Side-chain preferences of an antibody Fv against tRNA-(Guanine-N1)-methyltransferase

A helical glutamate, with prolines and a leucine nearby, distinguishes this site on tRNA-(Guanine-N1)-methyltransferase, setting a negative charge beside a nonpolar surface. Every structure and binding effect described here is predicted by computation, not measured.

Target sequence: MDGITSNLPDTALVTAELAWIEVGRVSDIPPAGARVVQSPHGDIAIFRTAEDEVFAIRNRCPHLGGPLSEGIVHGARVTCPLHNWVIDLASGGATGPDTGCTGTFPVQVEDGSIRLGLRLPVSAV

Starting Fv: VH: EVQLVQSGAEVKKPGSSVKVSCKASGYTFLSHAISWVRQAPGQGLEWMGEIFPIFGRTYYAQKFQGRVTITADESTSTAYMELSSLRSEDTAVYYCARGYEDSSNPYYWGQGTLVTVSS VL: NFMLTQPHSVSESPGKTVTISCTRSSGNIAINAVQWYQQRPGSAPTTVIYRDGERPSGVPDRFSGSIDSSSNSASLTISGLKTEDEADYYCQSGESFVRVYVFGGGTKLTVL

Here is the predicted structure of the unmutated complex.
Amino acid sequence: MDGITSNLPDTALVTAELAWIEVGRVSDIPPAGARVVQSPHGDIAIFRTAEDEVFAIRNRCPHLGGPLSEGIVHGARVTCPLHNWVIDLASGGATGPDTGCTGTFPVQVEDGSIRLGLRLPVSAV
Amino acid sequence: EVQLVQSGAEVKKPGSSVKVSCKASGYTFLSHAISWVRQAPGQGLEWMGEIFPIFGRTYYAQKFQGRVTITADESTSTAYMELSSLRSEDTAVYYCARGYEDSSNPYYWGQGTLVTVSS
Amino acid sequence: NFMLTQPHSVSESPGKTVTISCTRSSGNIAINAVQWYQQRPGSAPTTVIYRDGERPSGVPDRFSGSIDSSSNSASLTISGLKTEDEADYYCQSGESFVRVYVFGGGTKLTVL
Repeated sequence: MDGITSNLPDTALVTAELAWIEVGRVSDIPPAGARVVQSPHGDIAIFRTAEDEVFAIRNRCPHLGGPLSEGIVHGARVTCPLHNWVIDLASGGATGPDTGCTGTFPVQVEDGSIRLGLRLPVSAV
Repeated sequence: EVQLVQSGAEVKKPGSSVKVSCKASGYTFLSHAISWVRQAPGQGLEWMGEIFPIFGRTYYAQKFQGRVTITADESTSTAYMELSSLRSEDTAVYYCARGYEDSSNPYYWGQGTLVTVSS
Repeated sequence: NFMLTQPHSVSESPGKTVTISCTRSSGNIAINAVQWYQQRPGSAPTTVIYRDGERPSGVPDRFSGSIDSSSNSASLTISGLKTEDEADYYCQSGESFVRVYVFGGGTKLTVL
């Protein structure tokens, strides 16, 4: 609507807004590697590709739950260590004949700082 | 039902080693890390380290680096914690633990193993 | 690493409400999940709260967890206190990007 205020439908229900949380720097992640954020939403794997792209996905393979952070990163994909499922980092989805996905999280990089977008639970305040 | 069943109590002399086992059941053993936490008499809980059994990858608390070795045996679904160069200060109850779903924070706890180090 | 500071002891009467605090010395309490454990004498710890405010199956809803970002702290609240709640309580949290797991010093809850 306009840039001053917005009274969009269901704005009173936006209790799960994204909170942008600084979690570290790109340089903290080895190229073609990952680091883990032990968040209130479960473990989130933050991947850095060899091309310095950054992705955030749930640290759980959709097959049998193996930790994707321990997998092999190649291009914008990771191979799960448990049964070699290949997961697309942008979508969190299995590739090829496999089906299923793991959750993805918004991530932004600015001046080498990584911000993770998390939805806050409904406040009890 | 996830269960973690530990080996029995041990009495050790200073300078020796102890190896405590943690047999896991009720889930796919390779899918989760197993961590180890100790508690000295009258004291709090202290994290020692963890293993991801899929590759045998371990992470240790700095305090125990060089004295603790955590291993896993997929064929028996069992994790092990070995602490070397024992001192009287290592007298404690040793617990294994597993996280919930996609977390490594302790959630399921073994019953504990008392290790007594006395001269 | 960071520390988690808890009061050494708290006490309250049956039927009342108690709150146990857990203050993080550095970093932001809201980023990393906070767990709470109950330990009765001679027993292993049991999880009563995980991921800040979630209850395992079988834990009564009179146990609740919360986060206060302004004080960089977490709280365990037990309402309708029962004598069986008398135990030691530990908070726990971790770090981002490193495998570090820190317990608070523990709080002895006495129900009188």

Binder residues carry the prefix HC (heavy chain) or LC (light chain), and unprefixed residues belong to the target. Numbering is sequential along each chain and follows no antibody scheme.

Initially, CDR-H2 covers Pro67, Glu70, Pro81 and Leu82, while HC Asp102 forms a salt bridge with Arg58. The light chain hydrogen-bonds to the strand carrying Val36 and Gln38, and LC Phe97 occupies an adjacent pocket. Each variant is made from and compared with the reference, the best design so far.

(1) HC Glu101→Trp with LC Ile31→Thr has a strongly negative predicted effect. In the reference, HC Glu101 of CDR-H3 grazes Arg60, and LC Ile31 of CDR-L1 rests against Ile21. Losing an acid near arginine or a hydrophobic partner for Ile21 could be costly, but the variant cannot be placed reliably on the target, so both ideas remain conjecture. Neither mutation is kept.

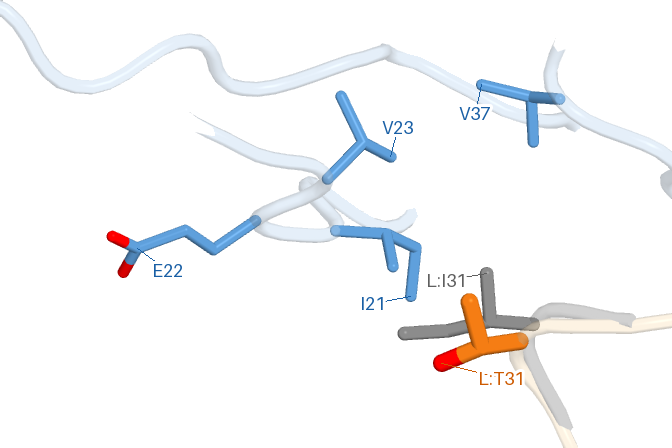
LC Ile31→Thr overlaid on the reference pose, with the old side chain gray, the new one orange, and target Ile21, Glu22, Val23 and Val37 blue. Dashes in these pictures mark polar contacts in a single prediction; the description keeps to bonds found in a majority of the models.

(2) With HC Leu30→Phe and LC Ile31→Gln, predicted affinity falls steeply, and the reference stands. HC Leu30 of CDR-H1 originally lies against Leu82; the variant's binding geometry is too uncertain to interpret. Both variants so far put a polar residue at LC position 31, suggesting that Ile21 prefers a hydrophobic neighbor, although the heavy-chain mutations could also be responsible.

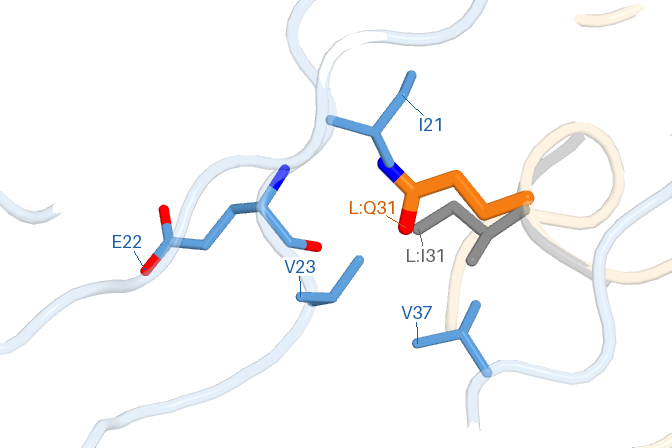
LC Ile31→Gln overlaid on the reference pose, near Ile21, Glu22, Val23 and Val37.

(3) HC Phe55→Asp leaves predicted affinity about level. This CDR-H2 position gives up its packing against Pro81 and brings a carboxylate close to Glu70. Both changes look unfavorable, so the contacts do not explain the tolerance. The reference is unchanged.

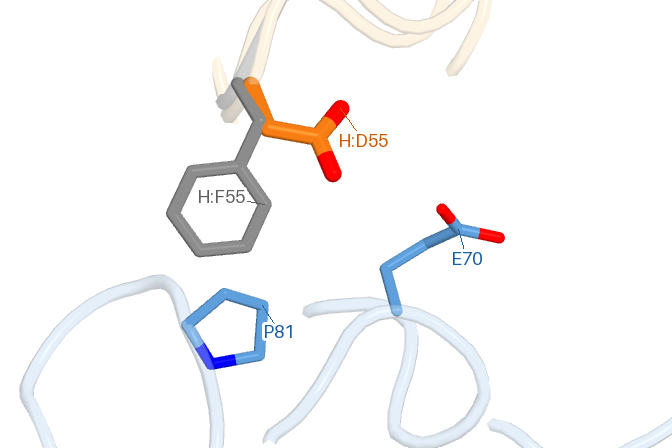
HC Phe55→Asp beside Glu70 and Pro81.

(4) The pair HC Phe52→Ile and LC Asn32→Tyr is predicted to boost binding. In CDR-H2, HC Ile52 keeps the ring's contact with Glu70 but not Pro67. In CDR-L1, a hydrogen bond to the Gln38 backbone gives way to glancing contact from Val37 to Pro40. Elsewhere, packing against Gly42 and Gln38 is lost, but HC Ile54 reaches Glu70 and HC Ser104 hydrogen-bonds to Asp43. The benefit may therefore come from a resettling of the interface. Both mutations enter the reference.

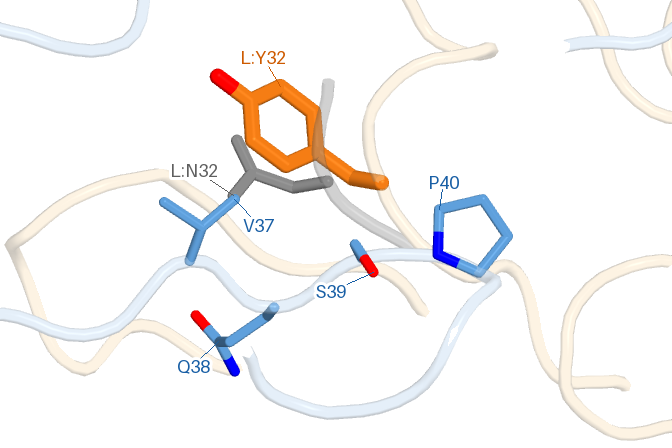
LC Asn32→Tyr alongside Val37, Gln38, Ser39 and Pro40.

(5) For LC Ala30→Leu, the predicted effect is neutral. The CDR-L1 alanine only skims Pro40 and Leu120, whereas leucine settles against Ile21 and Leu120, and LC Ile31 gains Val23 and Leu116. The added nonpolar contact brings no evident advantage, and alanine stays.

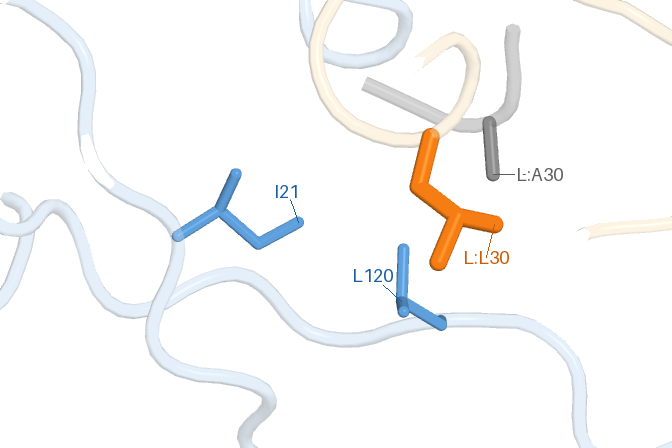
LC Ala30→Leu with Ile21 and Leu120.

(6) Combining HC His32→Tyr with LC Ala30→Leu gives a variant comparable to the reference by the score. HC His32 of CDR-H1 lightly touches Arg60, while the tyrosine finds no lasting partner. LC Leu30 again meets Leu120, and HC Ser31 gains a hydrogen bond to the Leu64 backbone. Both mutated positions appear permissive, and neither change is retained.

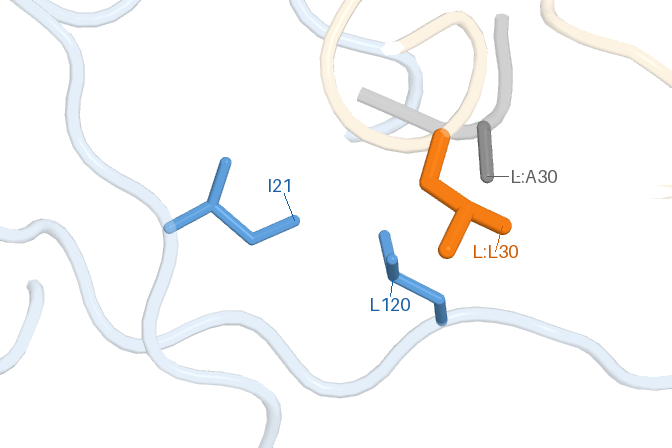
LC Ala30→Leu in the paired variant, near Ile21 and Leu120.

(7) With HC Phe55→Arg, predicted affinity rises. Phenylalanine lies against Glu70 and Pro81; arginine leaves the proline, stays against Glu70 and hydrogen-bonds to its backbone. HC Thr28 also gains contact with Leu82. A long, positive hydrogen-bond donor plausibly suits this acidic spot. Since aspartate carries no clear penalty in variant 3, reach and hydrogen bonding may matter more than charge alone. This variant becomes the reference.

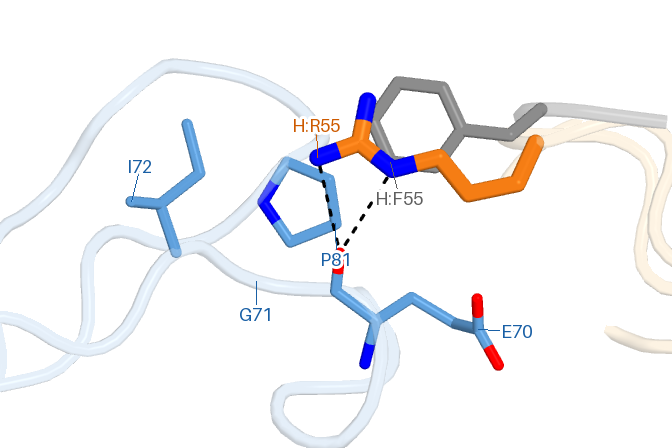
HC Phe55→Arg with Glu70, Gly71, Ile72 and Pro81.

(8) The variant carrying LC Glu54→Trp and LC Phe97→Leu is expected to bind about as well as the reference. LC Trp54 of CDR-L2 brushes Asn7, where glutamate has no stable contact. In CDR-L3, LC Leu97 loses Ile29 and Val37 but holds the rest of the pocket and the backbone hydrogen bond to Val36. A smaller hydrophobe thus seems adequate, perhaps helped by a new salt bridge between LC Arg99 and Asp43. The pair is not adopted.

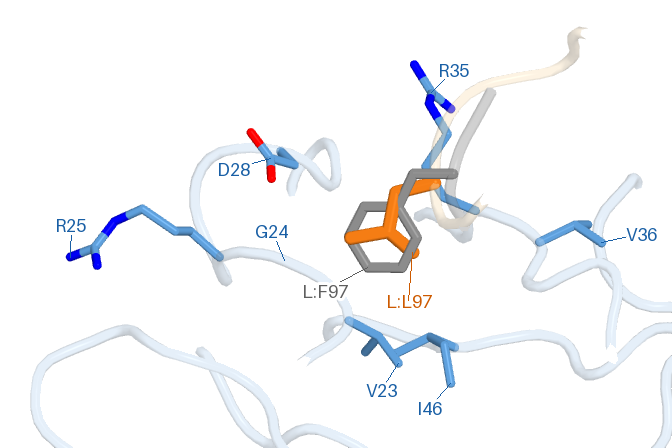
LC Phe97→Leu among Val23, Gly24, Asp28, Arg35, Val36 and Ile46.

(9) HC Thr28→Gln and LC Tyr32→Met together have little predicted effect. Glutamine in CDR-H1 preserves the Leu82 contact, and methionine, like tyrosine, sits loosely near Gln38. Hydrogen bonds to Gln38 from the backbone of LC Glu95 and LC Val100 are replaced by others from HC Ser104 and LC Tyr101, possibly an even exchange. The reference remains.

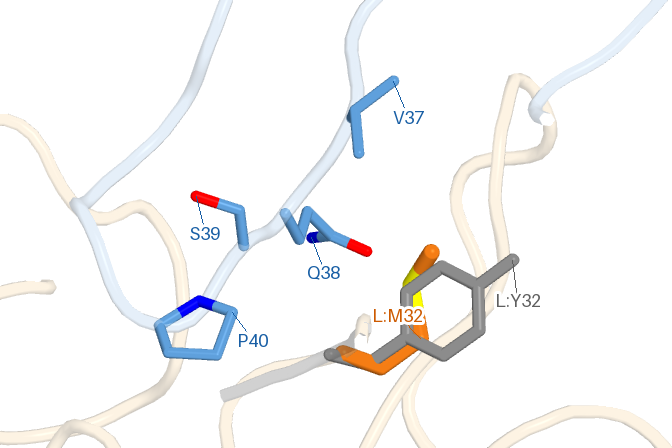
LC Tyr32→Met next to Val37, Gln38, Ser39 and Pro40.

(10) After HC Ile52→Val and HC Ser103→Leu, predicted affinity hardly moves. Valine still reaches Glu70. The CDR-H3 leucine, like serine, only grazes Asp43, adding a light touch on Ser39. Little changes at either position, which fits the outcome, and both mutations are set aside.

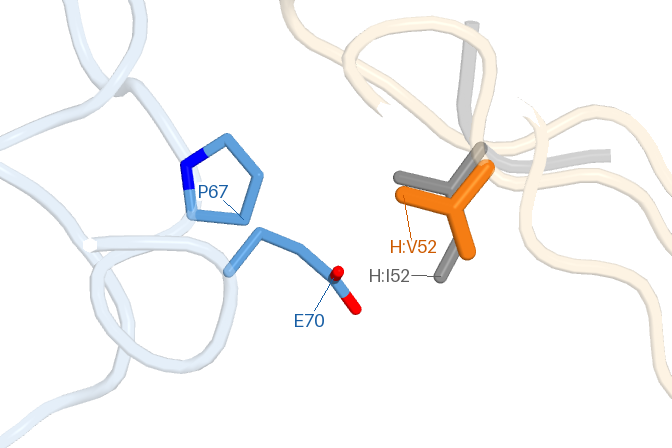
HC Ile52→Val near Pro67 and Glu70.

(11) HC Ile54→Val with LC Ile31→Tyr is superior by the score. The shorter CDR-H2 side chain exchanges Leu82 for Pro67 while keeping Glu70 and Pro81. LC Tyr31 maintains contact with Ile21 and extends to Leu120, and Ala124 is newly engaged by LC Ala30 and the framework residues LC Ile67 and LC Ser69. The ring may supply nonpolar surface that threonine and glutamine lack, although its contribution cannot be separated from the valine's. Both are carried forward.

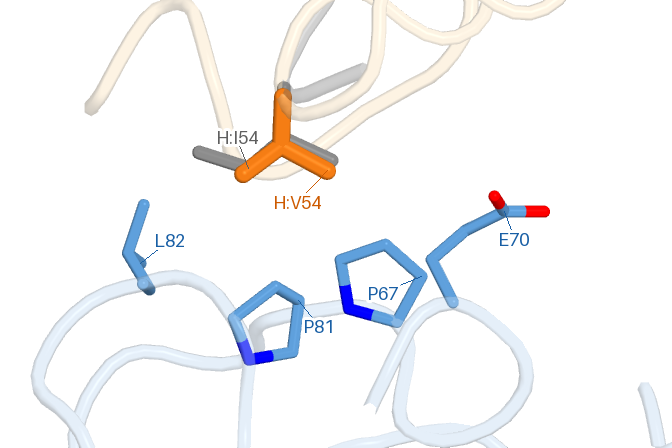
HC Ile54→Val among Pro67, Glu70, Pro81 and Leu82.

(12) Introducing LC Phe97→Asp and LC Val100→Asn is predicted to diminish binding. Phenylalanine fills the pocket lined by Val23, Ile29, Val37 and Ile46, whereas aspartate merely brushes Arg35 and loses the backbone bond to Val36. Further along CDR-L3, LC Asn100 lacks the valine's backbone hydrogen bond to Gln38. The cost of burying a carboxylate among hydrophobes and near Asp28 is a likely cause, though it is not isolated here. The pair is discarded.

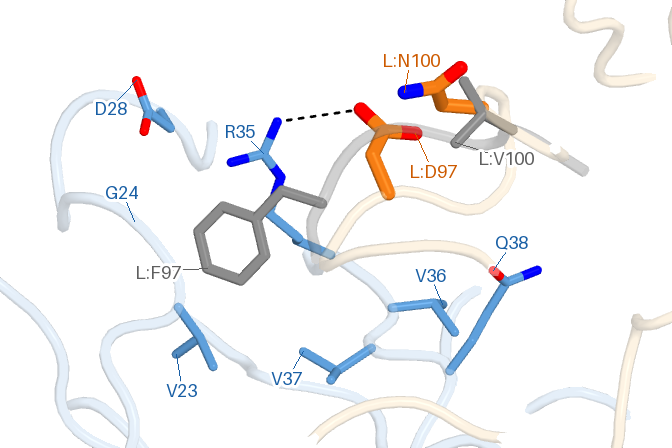
LC Phe97→Asp and LC Val100→Asn with Val23, Asp28, Arg35, Val36, Val37 and Gln38.

(13) An Fv bearing LC Tyr32→His and LC Phe97→Trp is expected to be a weaker binder. Histidine replaces loose contact with a hydrogen bond to the Gln38 backbone, and tryptophan keeps the pocket contacts while adding Ile114 and a hydrogen bond to Asp28. These local gains do not explain the decline. However, LC Ala33 and LC Arg51 lose hydrogen bonds to the backbone of Gln38 and Pro40, respectively, so accommodating the pair may displace neighboring loops. The reference is retained.

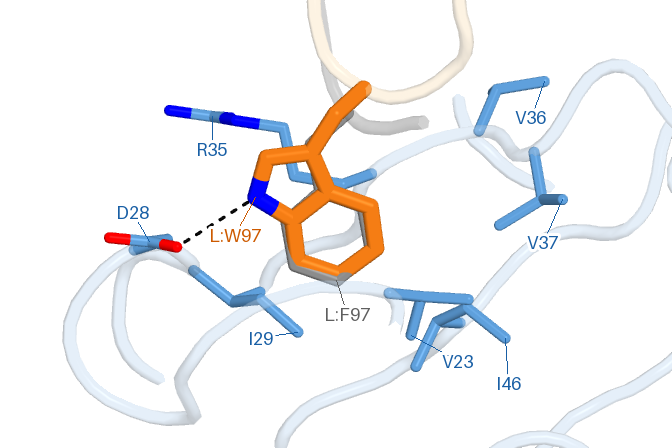
LC Phe97→Trp among Val23, Asp28, Ile29, Arg35, Val37 and Ile46.

(14) HC His32→Trp with LC Arg51→Asn leaves predicted binding essentially unchanged. Tryptophan makes fuller contact with Arg60 than histidine does. In CDR-L2, asparagine rests against Pro40, giving up arginine's hydrogen bond to that backbone and its contacts with Asn7 and His41, but also removing a positive charge near Arg58. Gains and losses may cancel, and neither mutation is kept.

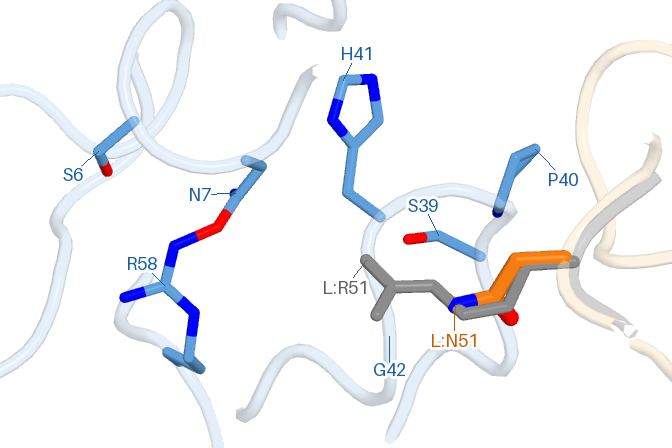
LC Arg51→Asn near Asn7, Pro40, His41 and Arg58.

The best design overall is variant 11, which is expected to be a far stronger binder than the starting Fv. It carries HC Phe52→Ile, HC Ile54→Val, HC Phe55→Arg, LC Ile31→Tyr and LC Asn32→Tyr.

Final Fv: VH: EVQLVQSGAEVKKPGSSVKVSCKASGYTFLSHAISWVRQAPGQGLEWMGEIIPVRGRTYYAQKFQGRVTITADESTSTAYMELSSLRSEDTAVYYCARGYEDSSNPYYWGQGTLVTVSS VL: NFMLTQPHSVSESPGKTVTISCTRSSGNIAYYAVQWYQQRPGSAPTTVIYRDGERPSGVPDRFSGSIDSSSNSASLTISGLKTEDEADYYCQSGESFVRVYVFGGGTKLTVL

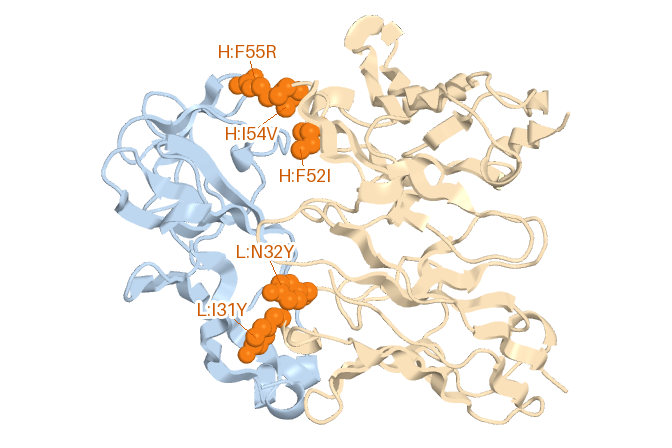
The whole final complex, with the target pale blue, the binder pale orange and side chains that differ from the start as orange spheres.

Around Glu70, the predictions favor arginine at HC position 55, the only gain traced to a single mutation, alongside the salt bridge from HC Arg57 and compact aliphatic residues at HC positions 52 and 54. HC Asp102 and HC Ser104 provide polar partners for Arg58 and Asp43, although neither is varied.

On the light chain, they favor ample nonpolar surface at LC position 31, such as a tyrosine ring spanning Ile21 and Leu120, and phenylalanine or leucine at LC position 97, with backbone hydrogen bonding to Val36 and Gln38 preserved. On the evidence of paired mutations, they disfavor threonine or glutamine facing Ile21, aspartate in the pocket, and LC Trp97 combined with LC His32.